The binder, a two-helix miniprotein of 63 residues, covered a mixed surface on the medium/long-chain acyl-CoA thioesterase YigI. The site ran from the target's N-terminal segment across a hydrophobic patch on a helix to the polar loops around it.

Target sequence: MDQKTLEHLPPIHHHLGGHNIYWNDKNTELTIHYTALESFTNPRGTVEGGMICAMLDDVMGLFAFLANDSKPATTINLTMDFLRPCAVGEVLTKCRFIKQGKTVLNLESEAWQNNKMIARSTANFLVLD

Starting binder: MTDEEWAVVLAQIHILLREQDALRDEQPSPAVSPARLAEIKRRKREIHARLRVIVADAKRRSQ

Predicted starting complex, target first:
């Protein structure tokens, strides 16, 4: 990917190391991979929880747009459960609906590393008309 | 789809969403004429229709 193409990606997605965006066969779950950098770590050498939160907000925001009739939506709230430390390297995220309302989308997402869930999130998004 | 193909799709979406946002920001002004308001609403519908086509194609290509 050249420099000019990268400038058209959402800056936060690229900054987080987002790559490999795909749907499951039923179009009910969006997956995004991220490459967590050493610069994302706290003094103990683990990736900051806030960076994991940003990855999950990113996959949920994209999911909300792509899975809801191309209607923009904005985050109302987001709750995080940090389950395991996250190391530098690949992080796999997944997002799906809990409930697809007309006005409010209720979403869940998960972050995985080394085949173990490291975090999960639930969120509500407001559909913008 | 490859990351490069996704970048092209997202760039197209971003351009259309920026235009949609600009039209939304203009719309609530009391100085906007009825003719301009009708044009804004028509263009917003055109943008949304274009977005639906782009997204449907991307989802199909990304399974």
């Amino acid at each position: 990917m050249d420099q000019k193409t990268l400038e058209h990606l959402p800056p936060i997605h690229h900054h987080l190391g987002g790559h490999n965006i795909y749907w499951n066969d039923k179009n009910t779950e969006l997956t995004i991979h991220y490459t967590a950098l050493e610069s994302f770590t706290n003094p103990r050498g683990t990736v900051e929880g806030g960076m994991i939160c940003a990855m999950l907000d990113d996959v949920m925001g994209l999911f909300a747009f792509l899975a809801n009739d191309s209607k923009p939506a904005t985050t109302i709230n987001l709750t995080m459960d940090f389950l395991r430390p996250c190391a530098v390297g690949e992080v796999l995220t997944k997002c799906r609906f809990i409930k697809q309302g007309k006005t409010v989308l209720n979403l869940e997402s998960e972050a995985w590393q080394n085949n173990k869930m490291i975090a999960r999130s639930t969120a509500n998004f407001l559909v913008l008309d | 789809m490859t990351d490069e193909e996704w970048a092209v799709v997202l760039a197209q979406i971003h351009i259309l969403l920026r235009e949609q946002d600009a039209l939304r920001d203009e719309q609530p002004s009391p100085a906007v004429s009825p003719a301009r308001l009708a044009e804004i609403k028509r263009r917003k519908r055109e943008i949304h229709a274009r977005l639906r086509v782009i997204v449907a194609d991307a989802k199909r290509r990304s399974q």

All structures were computed, and whether a mutation strengthened, weakened or maintained binding was likewise decided by calculation, not measurement. Each candidate was made from, and compared with, the best design so far, called the parent.

## Candidate 1: position 52

Glycine went in place of the binder's Arg52, a second-helix residue that formed a salt bridge with the target's Asp69. The mutation was predicted to weaken binding and was dropped. No reliable pose emerged. Glycine removed the charge pairing and also tends to loosen helices, so either effect could have been responsible.

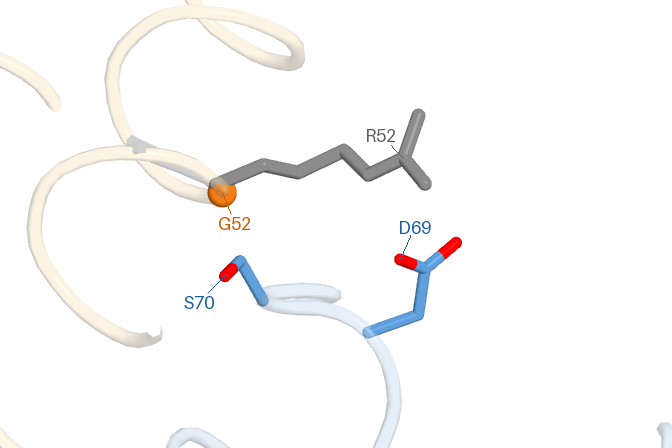
Glycine in place of Arg52, overlaid on the parent's pose near the target's Asp69 and Ser70, with the old side chain gray, the new residue orange and the target blue. Dashes in these pictures mark polar contacts in a single prediction; the description keeps to bonds found in a majority of the models.

## Candidate 2: position 20

This candidate had aspartate in place of Gln20, which only grazed the target's Pro72 from the first helix. It was far more likely to bind, by the model, and became the parent.

Asp20 itself still just brushed Pro72. Elsewhere, the binder's Leu10 gained contact with the target's His13 and Leu62, and its His14 hydrogen-bonded to the backbone of the target's His8. Binder His48 lost its contacts with Asp69 and Ser70, and Arg52 its salt bridge. The binder seemed to have shifted, although the local contacts did not explain why.

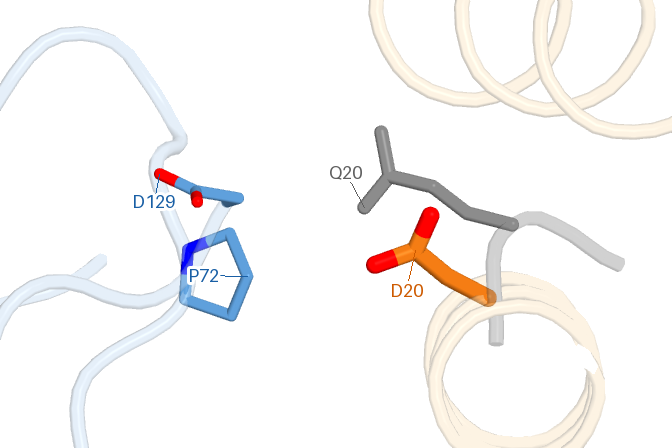
Aspartate in place of Gln20, with the target's Pro72 and Asp129.

## Candidate 3: position 17

Glutamine was tried in place of Leu17, which lay against the target's Phe65 and Pro72. The model predicted stronger binding, and the mutation was carried forward.

Gln17 kept only the Phe65 contact. The binder's Arg24 now rested on Pro72, Arg52 on Asp69 and Lys59 on Trp23. Arg24 and Lys59 lost hydrogen bonds to the target's backbone, and His48 left Pro72. Glutamine can lay its methylenes on an aromatic ring while keeping its amide in water, which may have suited the rim of the hydrophobic patch.

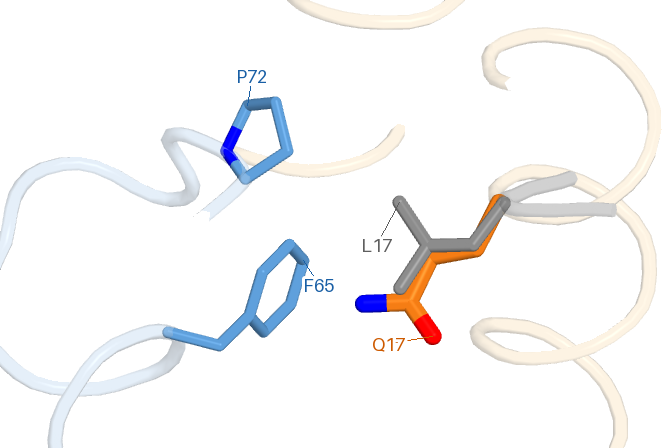
Glutamine in place of Leu17, with the target's Phe65 and Pro72.

## Candidate 4: positions 51, 59 and 63

Three mutations came together: glutamate in place of Leu51, leucine in place of Lys59 and phenylalanine in place of Gln63. Leu51 had pressed on the target's Phe65, Lys59 had touched Trp23, and Gln63 had hydrogen-bonded to Asn27.

The set was predicted to weaken binding greatly and was discarded. The model found no dependable placement. A carboxylate against Phe65 was a plausible cause, but it was not tested alone.

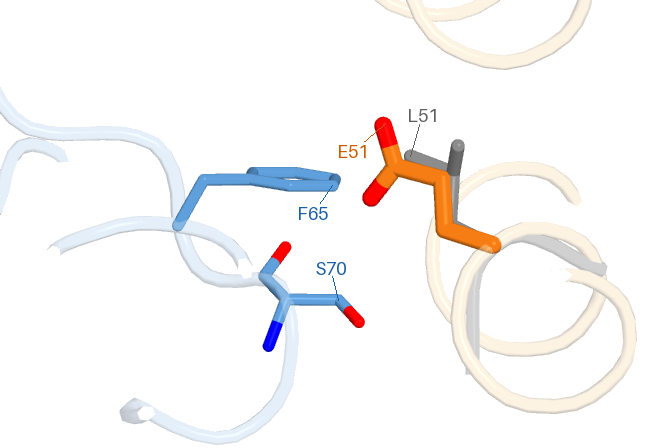
Glutamate in place of Leu51, overlaid on the parent's pose beside the target's Phe65 and Ser70.

## Candidate 5: position 14

Tyrosine went in place of the binder's His14, which touched the target's Pro10 and Pro11 and hydrogen-bonded to the backbone of His8. By the model, this candidate was less likely to bind, so the parent stayed.

Tyr14 spread across the target's His8, Leu9, Pro10 and Pro11 but made no hydrogen bond. Binder Lys59 regained its bond to the Leu66 backbone, while Arg52 left Asp69. In this parent, the broader ring contact apparently did not repay the losses.

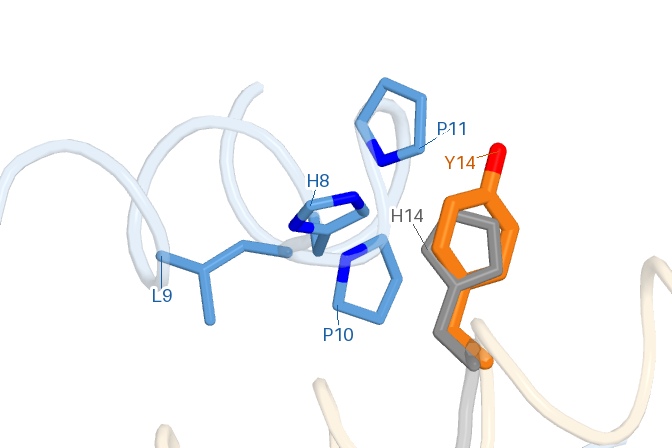
Tyrosine in place of His14, with the target's His8, Leu9, Pro10 and Pro11.

## Candidate 6: position 7

Valine was put in place of Ala7, which sat against the target's Met1. Predicted binding weakened sharply, and alanine was retained. There was no trustworthy pose to inspect. Valine is bulkier and, being β-branched, less comfortable in a helix, so it may have crowded a close approach.

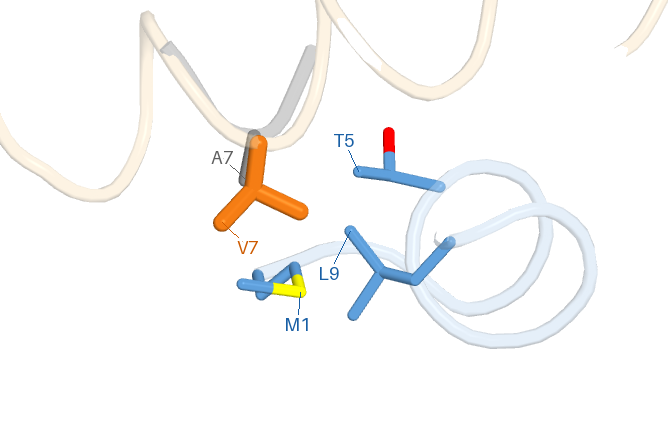
Valine in place of Ala7, overlaid on the parent's pose near the target's Met1, Thr5 and Leu9.

## Candidate 7: positions 3, 7 and 24

This candidate carried tyrosine in place of Asp3, glutamate in place of Ala7 and glutamine in place of Arg24. Asp3 had touched the target's His19 and hydrogen-bonded to the Asn20 backbone. Ala7 had met Met1, and Arg24 had lain on Pro72 and Leu128.

The model rated it much less likely to bind, and it was set aside. Its pose was uncertain. The result fitted a lack of room at position 7, though the other mutations could also have mattered.

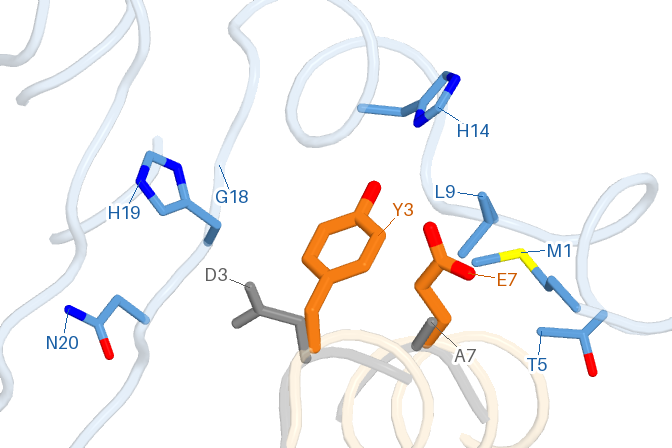
Tyrosine in place of Asp3 and glutamate in place of Ala7, overlaid on the parent's pose near the target's Met1, Leu9, His19 and Asn20.

## Candidate 8: positions 8, 14 and 20

The mutations were arginine in place of Val8, tyrosine in place of His14 and glutamine in place of Asp20. Val8 had only skimmed the target's Thr5, and Asp20 its Pro72. His14 had touched Pro10 and Pro11 and bonded to the His8 backbone.

Together they were predicted to strengthen binding, giving a new parent. Arg8 lay loosely by the target's Asp2 and Thr5, Tyr14 covered both prolines, and Gln20 settled on Pro72. Binder Glu4 picked up Met1 and His48 recovered Asp69 and Ser70, while Gln17 lost its steady contact with Phe65.

Arginine near an aspartate offered favorable charge, but no single mutation could be credited. Tyrosine alone had scored poorly and aspartate had earlier been preferred to glutamine, so these residues' effects seemed to depend on context.

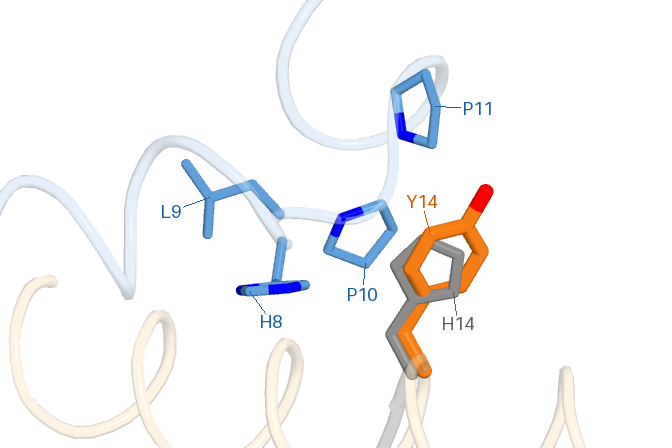
Tyrosine in place of His14, with the target's His8, Leu9, Pro10 and Pro11.

## Candidate 9: position 27

Glutamate went in place of the binder's Gln27, which had no lasting contact with the target. Predicted binding was essentially unchanged, and the parent was kept. Glu27 also stayed clear of the target, probably too far away for its charge to matter.

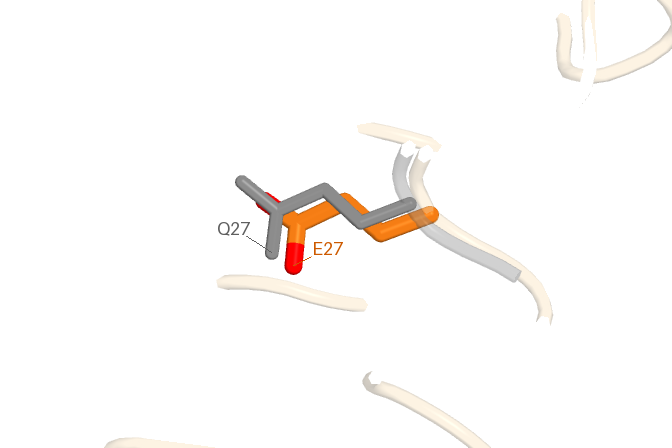
Glutamate in place of Gln27, with no target residue near enough to draw.

## Candidate 10: position 14

Serine was tried in place of Tyr14, whose ring covered the target's Pro10 and Pro11. This was predicted to weaken binding greatly, and tyrosine stayed.

Ser14 hydrogen-bonded to a different target residue, Asn77, while binder Glu4 lost Met1 and Trp6 lost Leu66, suggesting a displaced binder. Both histidine and tyrosine offered the prolines a flat ring, which serine could not.

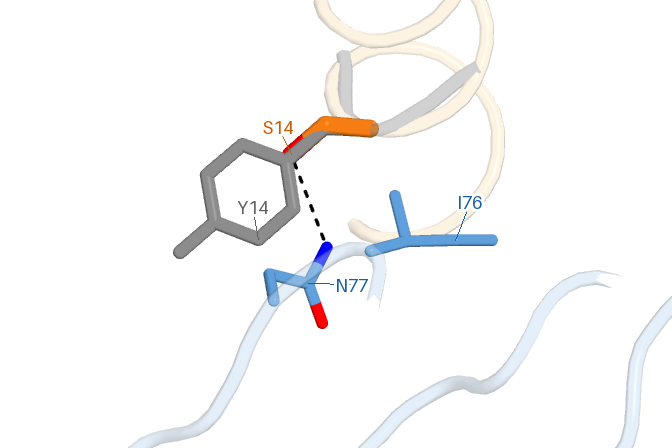
Serine in place of Tyr14, with the parent overlaid on the new pose near the target's Ile76 and Asn77.

## Candidate 11: positions 8, 20 and 48

This set had glutamate in place of Arg8, asparagine in place of Gln20 and glutamine in place of His48. Arg8 had brushed the target's Asp2 and Thr5, and Gln20 had rested on Pro72. His48 had touched Ser70 and hydrogen-bonded to the Asp69 backbone.

The candidate was far less likely to bind, by the model, and was dropped. Glu8 only grazed Thr5, the binder's Asn20 hardly reached Pro72, and Gln48 bonded to the Ser70 backbone instead. Gln17 regained Phe65. Repulsion between Glu8 and Asp2 may have contributed, as may the altered hold on the Asp69 loop.

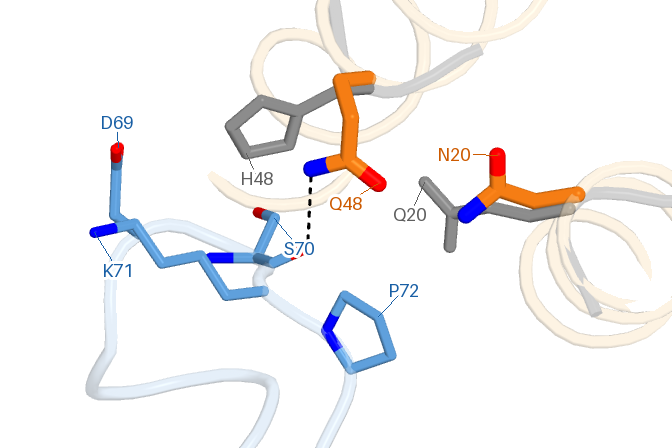
Glutamine in place of His48 and asparagine in place of Gln20, with the target's Asp69, Ser70, Lys71 and Pro72.

## Candidate 12: positions 6, 8 and 10

Methionine went in place of Trp6, tyrosine in place of Arg8 and valine in place of Leu10. Trp6 had lain on the target's Ile21 and Leu66 and hydrogen-bonded to the Ile21 backbone. Arg8 had been loosely near Asp2 and Thr5, and Leu10 had nestled among Pro10, His13 and Leu62.

The model predicted much weaker binding, without a credible pose, so the parent stood. Shrinking two hydrophobic anchors at once probably left the interface underfilled, and methionine could not replace the indole's hydrogen bond.

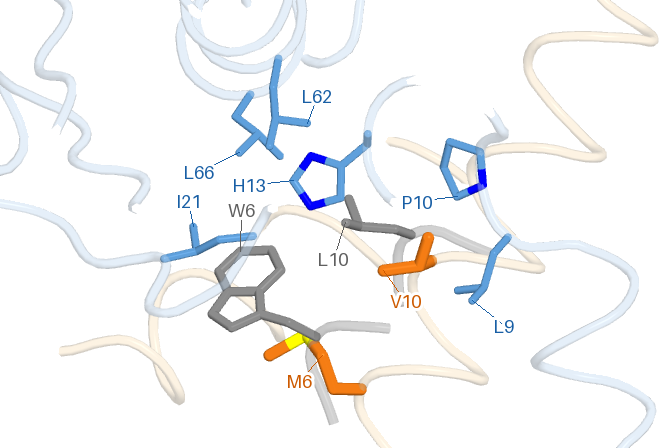
Valine in place of Leu10 and methionine in place of Trp6, overlaid on the parent's pose near the target's Pro10, His13, Ile21, Leu62 and Leu66.

## Candidate 13: positions 3 and 53

Asparagine was put in place of Asp3 and alanine in place of Val53. Asp3 had touched the target's His19 and bonded to its Asn20 backbone, whereas Val53 had no regular target contact.

The pair was more likely to bind, by the model, and was carried forward. Asn3 gave up His19 but kept the backbone bond and added a hydrogen bond to the Asn20 side chain. Ala53 remained out of contact. An amide can both donate and accept hydrogen bonds, which may have suited this loop, although alanine could have helped by stabilizing the second helix.

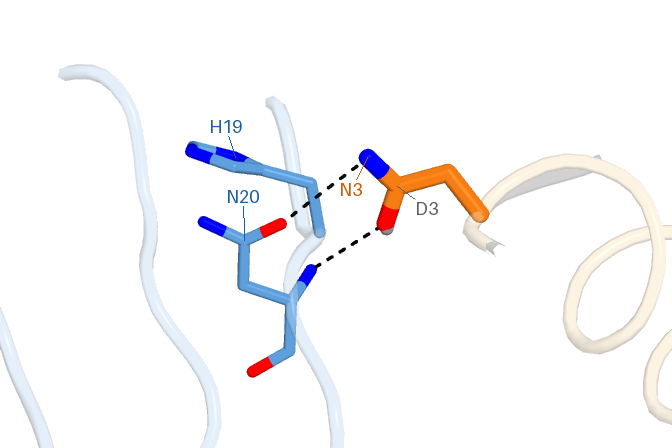
Asparagine in place of Asp3, with the target's His19 and Asn20.

## Candidate 14: positions 6 and 48

This candidate had isoleucine in place of Trp6 and glutamate in place of His48. Trp6 had engaged the target's Ile21 and Leu66, and His48 its Asp69 and Ser70, each making a hydrogen bond to the backbone.

Binding was predicted to weaken markedly, and neither mutation was kept. The pose could not be trusted. Isoleucine lacked the indole's breadth and NH group, while glutamate would have brought negative charge toward Asp69. Either could have been costly.

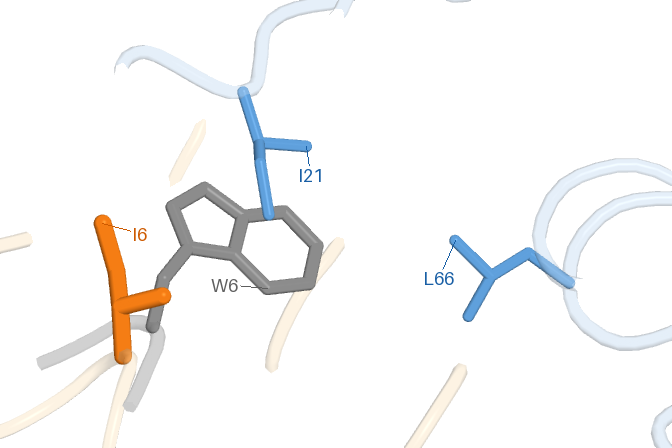
Isoleucine in place of Trp6, overlaid on the parent's pose beside the target's Ile21 and Leu66.

## Candidate 15: positions 48 and 63

Asparagine went in place of His48, the partner of the target's Asp69 and Ser70, and methionine in place of Gln63, which by now made no consistent contact. By the model, the result was much less likely to bind, and it was discarded. No clear pose emerged. Since the binder's terminus was disengaged, losing the histidine was the likelier cause.

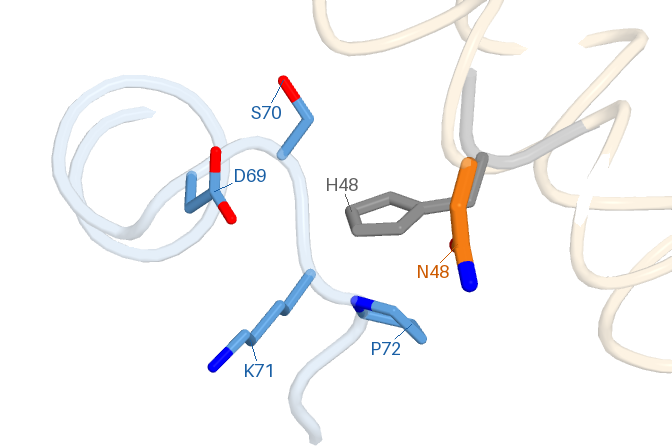
Asparagine in place of His48, overlaid on the parent's pose near the target's Asp69, Ser70, Lys71 and Pro72.

## Candidate 16: positions 24 and 59

The mutations were methionine in place of Arg24 and arginine in place of Lys59. Arg24 had lain on the target's Pro72 and Leu128 and hydrogen-bonded to the Asp129 backbone, while Lys59 had just reached Leu66.

They were predicted to weaken binding, and the parent remained. Arg59 touched the target's Trp23 and bonded to the backbones of Asn27 and Leu66, but Met24 merely brushed Leu128. Losing the hold on the target's C-terminus may have outweighed those gains.

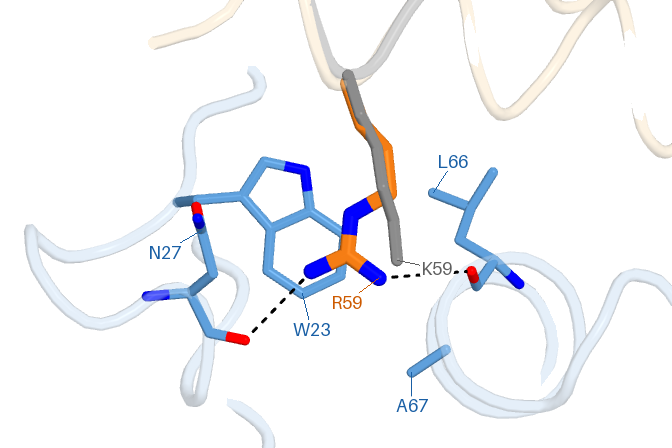
Arginine in place of Lys59, with the target's Trp23, Asn27, Leu66 and Ala67.

## Candidate 17: positions 3, 17 and 48

Leucine went in place of Asn3, isoleucine in place of Gln17 and leucine in place of His48. Asn3 had hydrogen-bonded to the target's Asn20, Gln17 had skimmed Phe65, and His48 had held Asp69 and Ser70.

The model predicted far weaker binding and gave no reliable pose, so the set was dropped. Leucine side chains could not replace the hydrogen bonds at positions 3 and 48, a likely but unproven explanation.

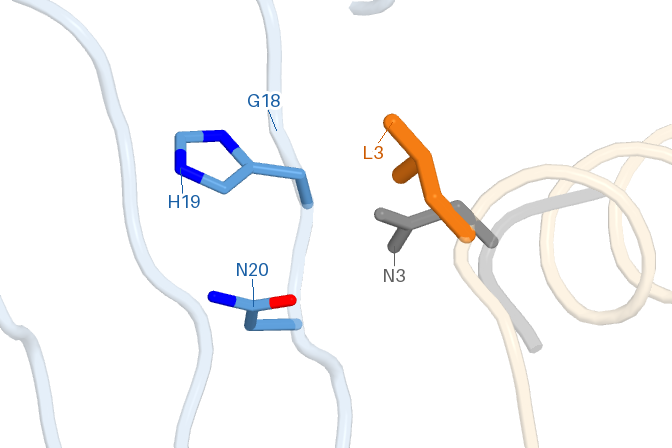
Leucine in place of Asn3, overlaid on the parent's pose near the target's Gly18, His19 and Asn20.

## The resulting design

Candidate 13 was the best overall, with a confidently modelled interface and much stronger predicted binding than the start. It differed by Asn3, Arg8, Tyr14, Gln17 and Ala53, position 20 having returned to glutamine.

Final binder: MTNEEWARVLAQIYILQREQDALRDEQPSPAVSPARLAEIKRRKREIHARLRAIVADAKRRSQ

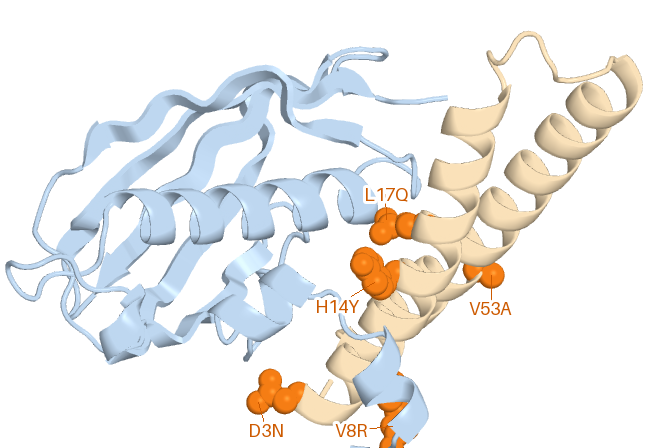
The final complex, with the target pale blue, the binder pale orange and the side chains that differ from the start as orange spheres.

## What the target favored

The predictions favored a hydrophobic center on the binder, with Trp6 on the target's Ile21 and Leu66, Leu10 by Pro10, His13 and Leu62, and Leu51 on Phe65. Binder Ile13 and Val55 also covered Phe65 but were never varied. Single mutations supported a small residue at position 7 against Met1, a ring at 14 over the prolines, and glutamine over leucine at 17.

Around the rim, the model favored hydrogen-bonding side chains: Asn3 at the target's Asn20, Arg24 at its C-terminus, and His48 and Arg52 at Asp69. In the final model, Arg8 also formed a salt bridge with the target's Asp2.

The predictions argued against bulk at binder position 7, serine at 14 and glycine at 52. They also disfavored smaller anchors at 6 and 10, acidic residues at 8 and 51, and replacing Arg24 or His48, although that evidence came only from combined mutations.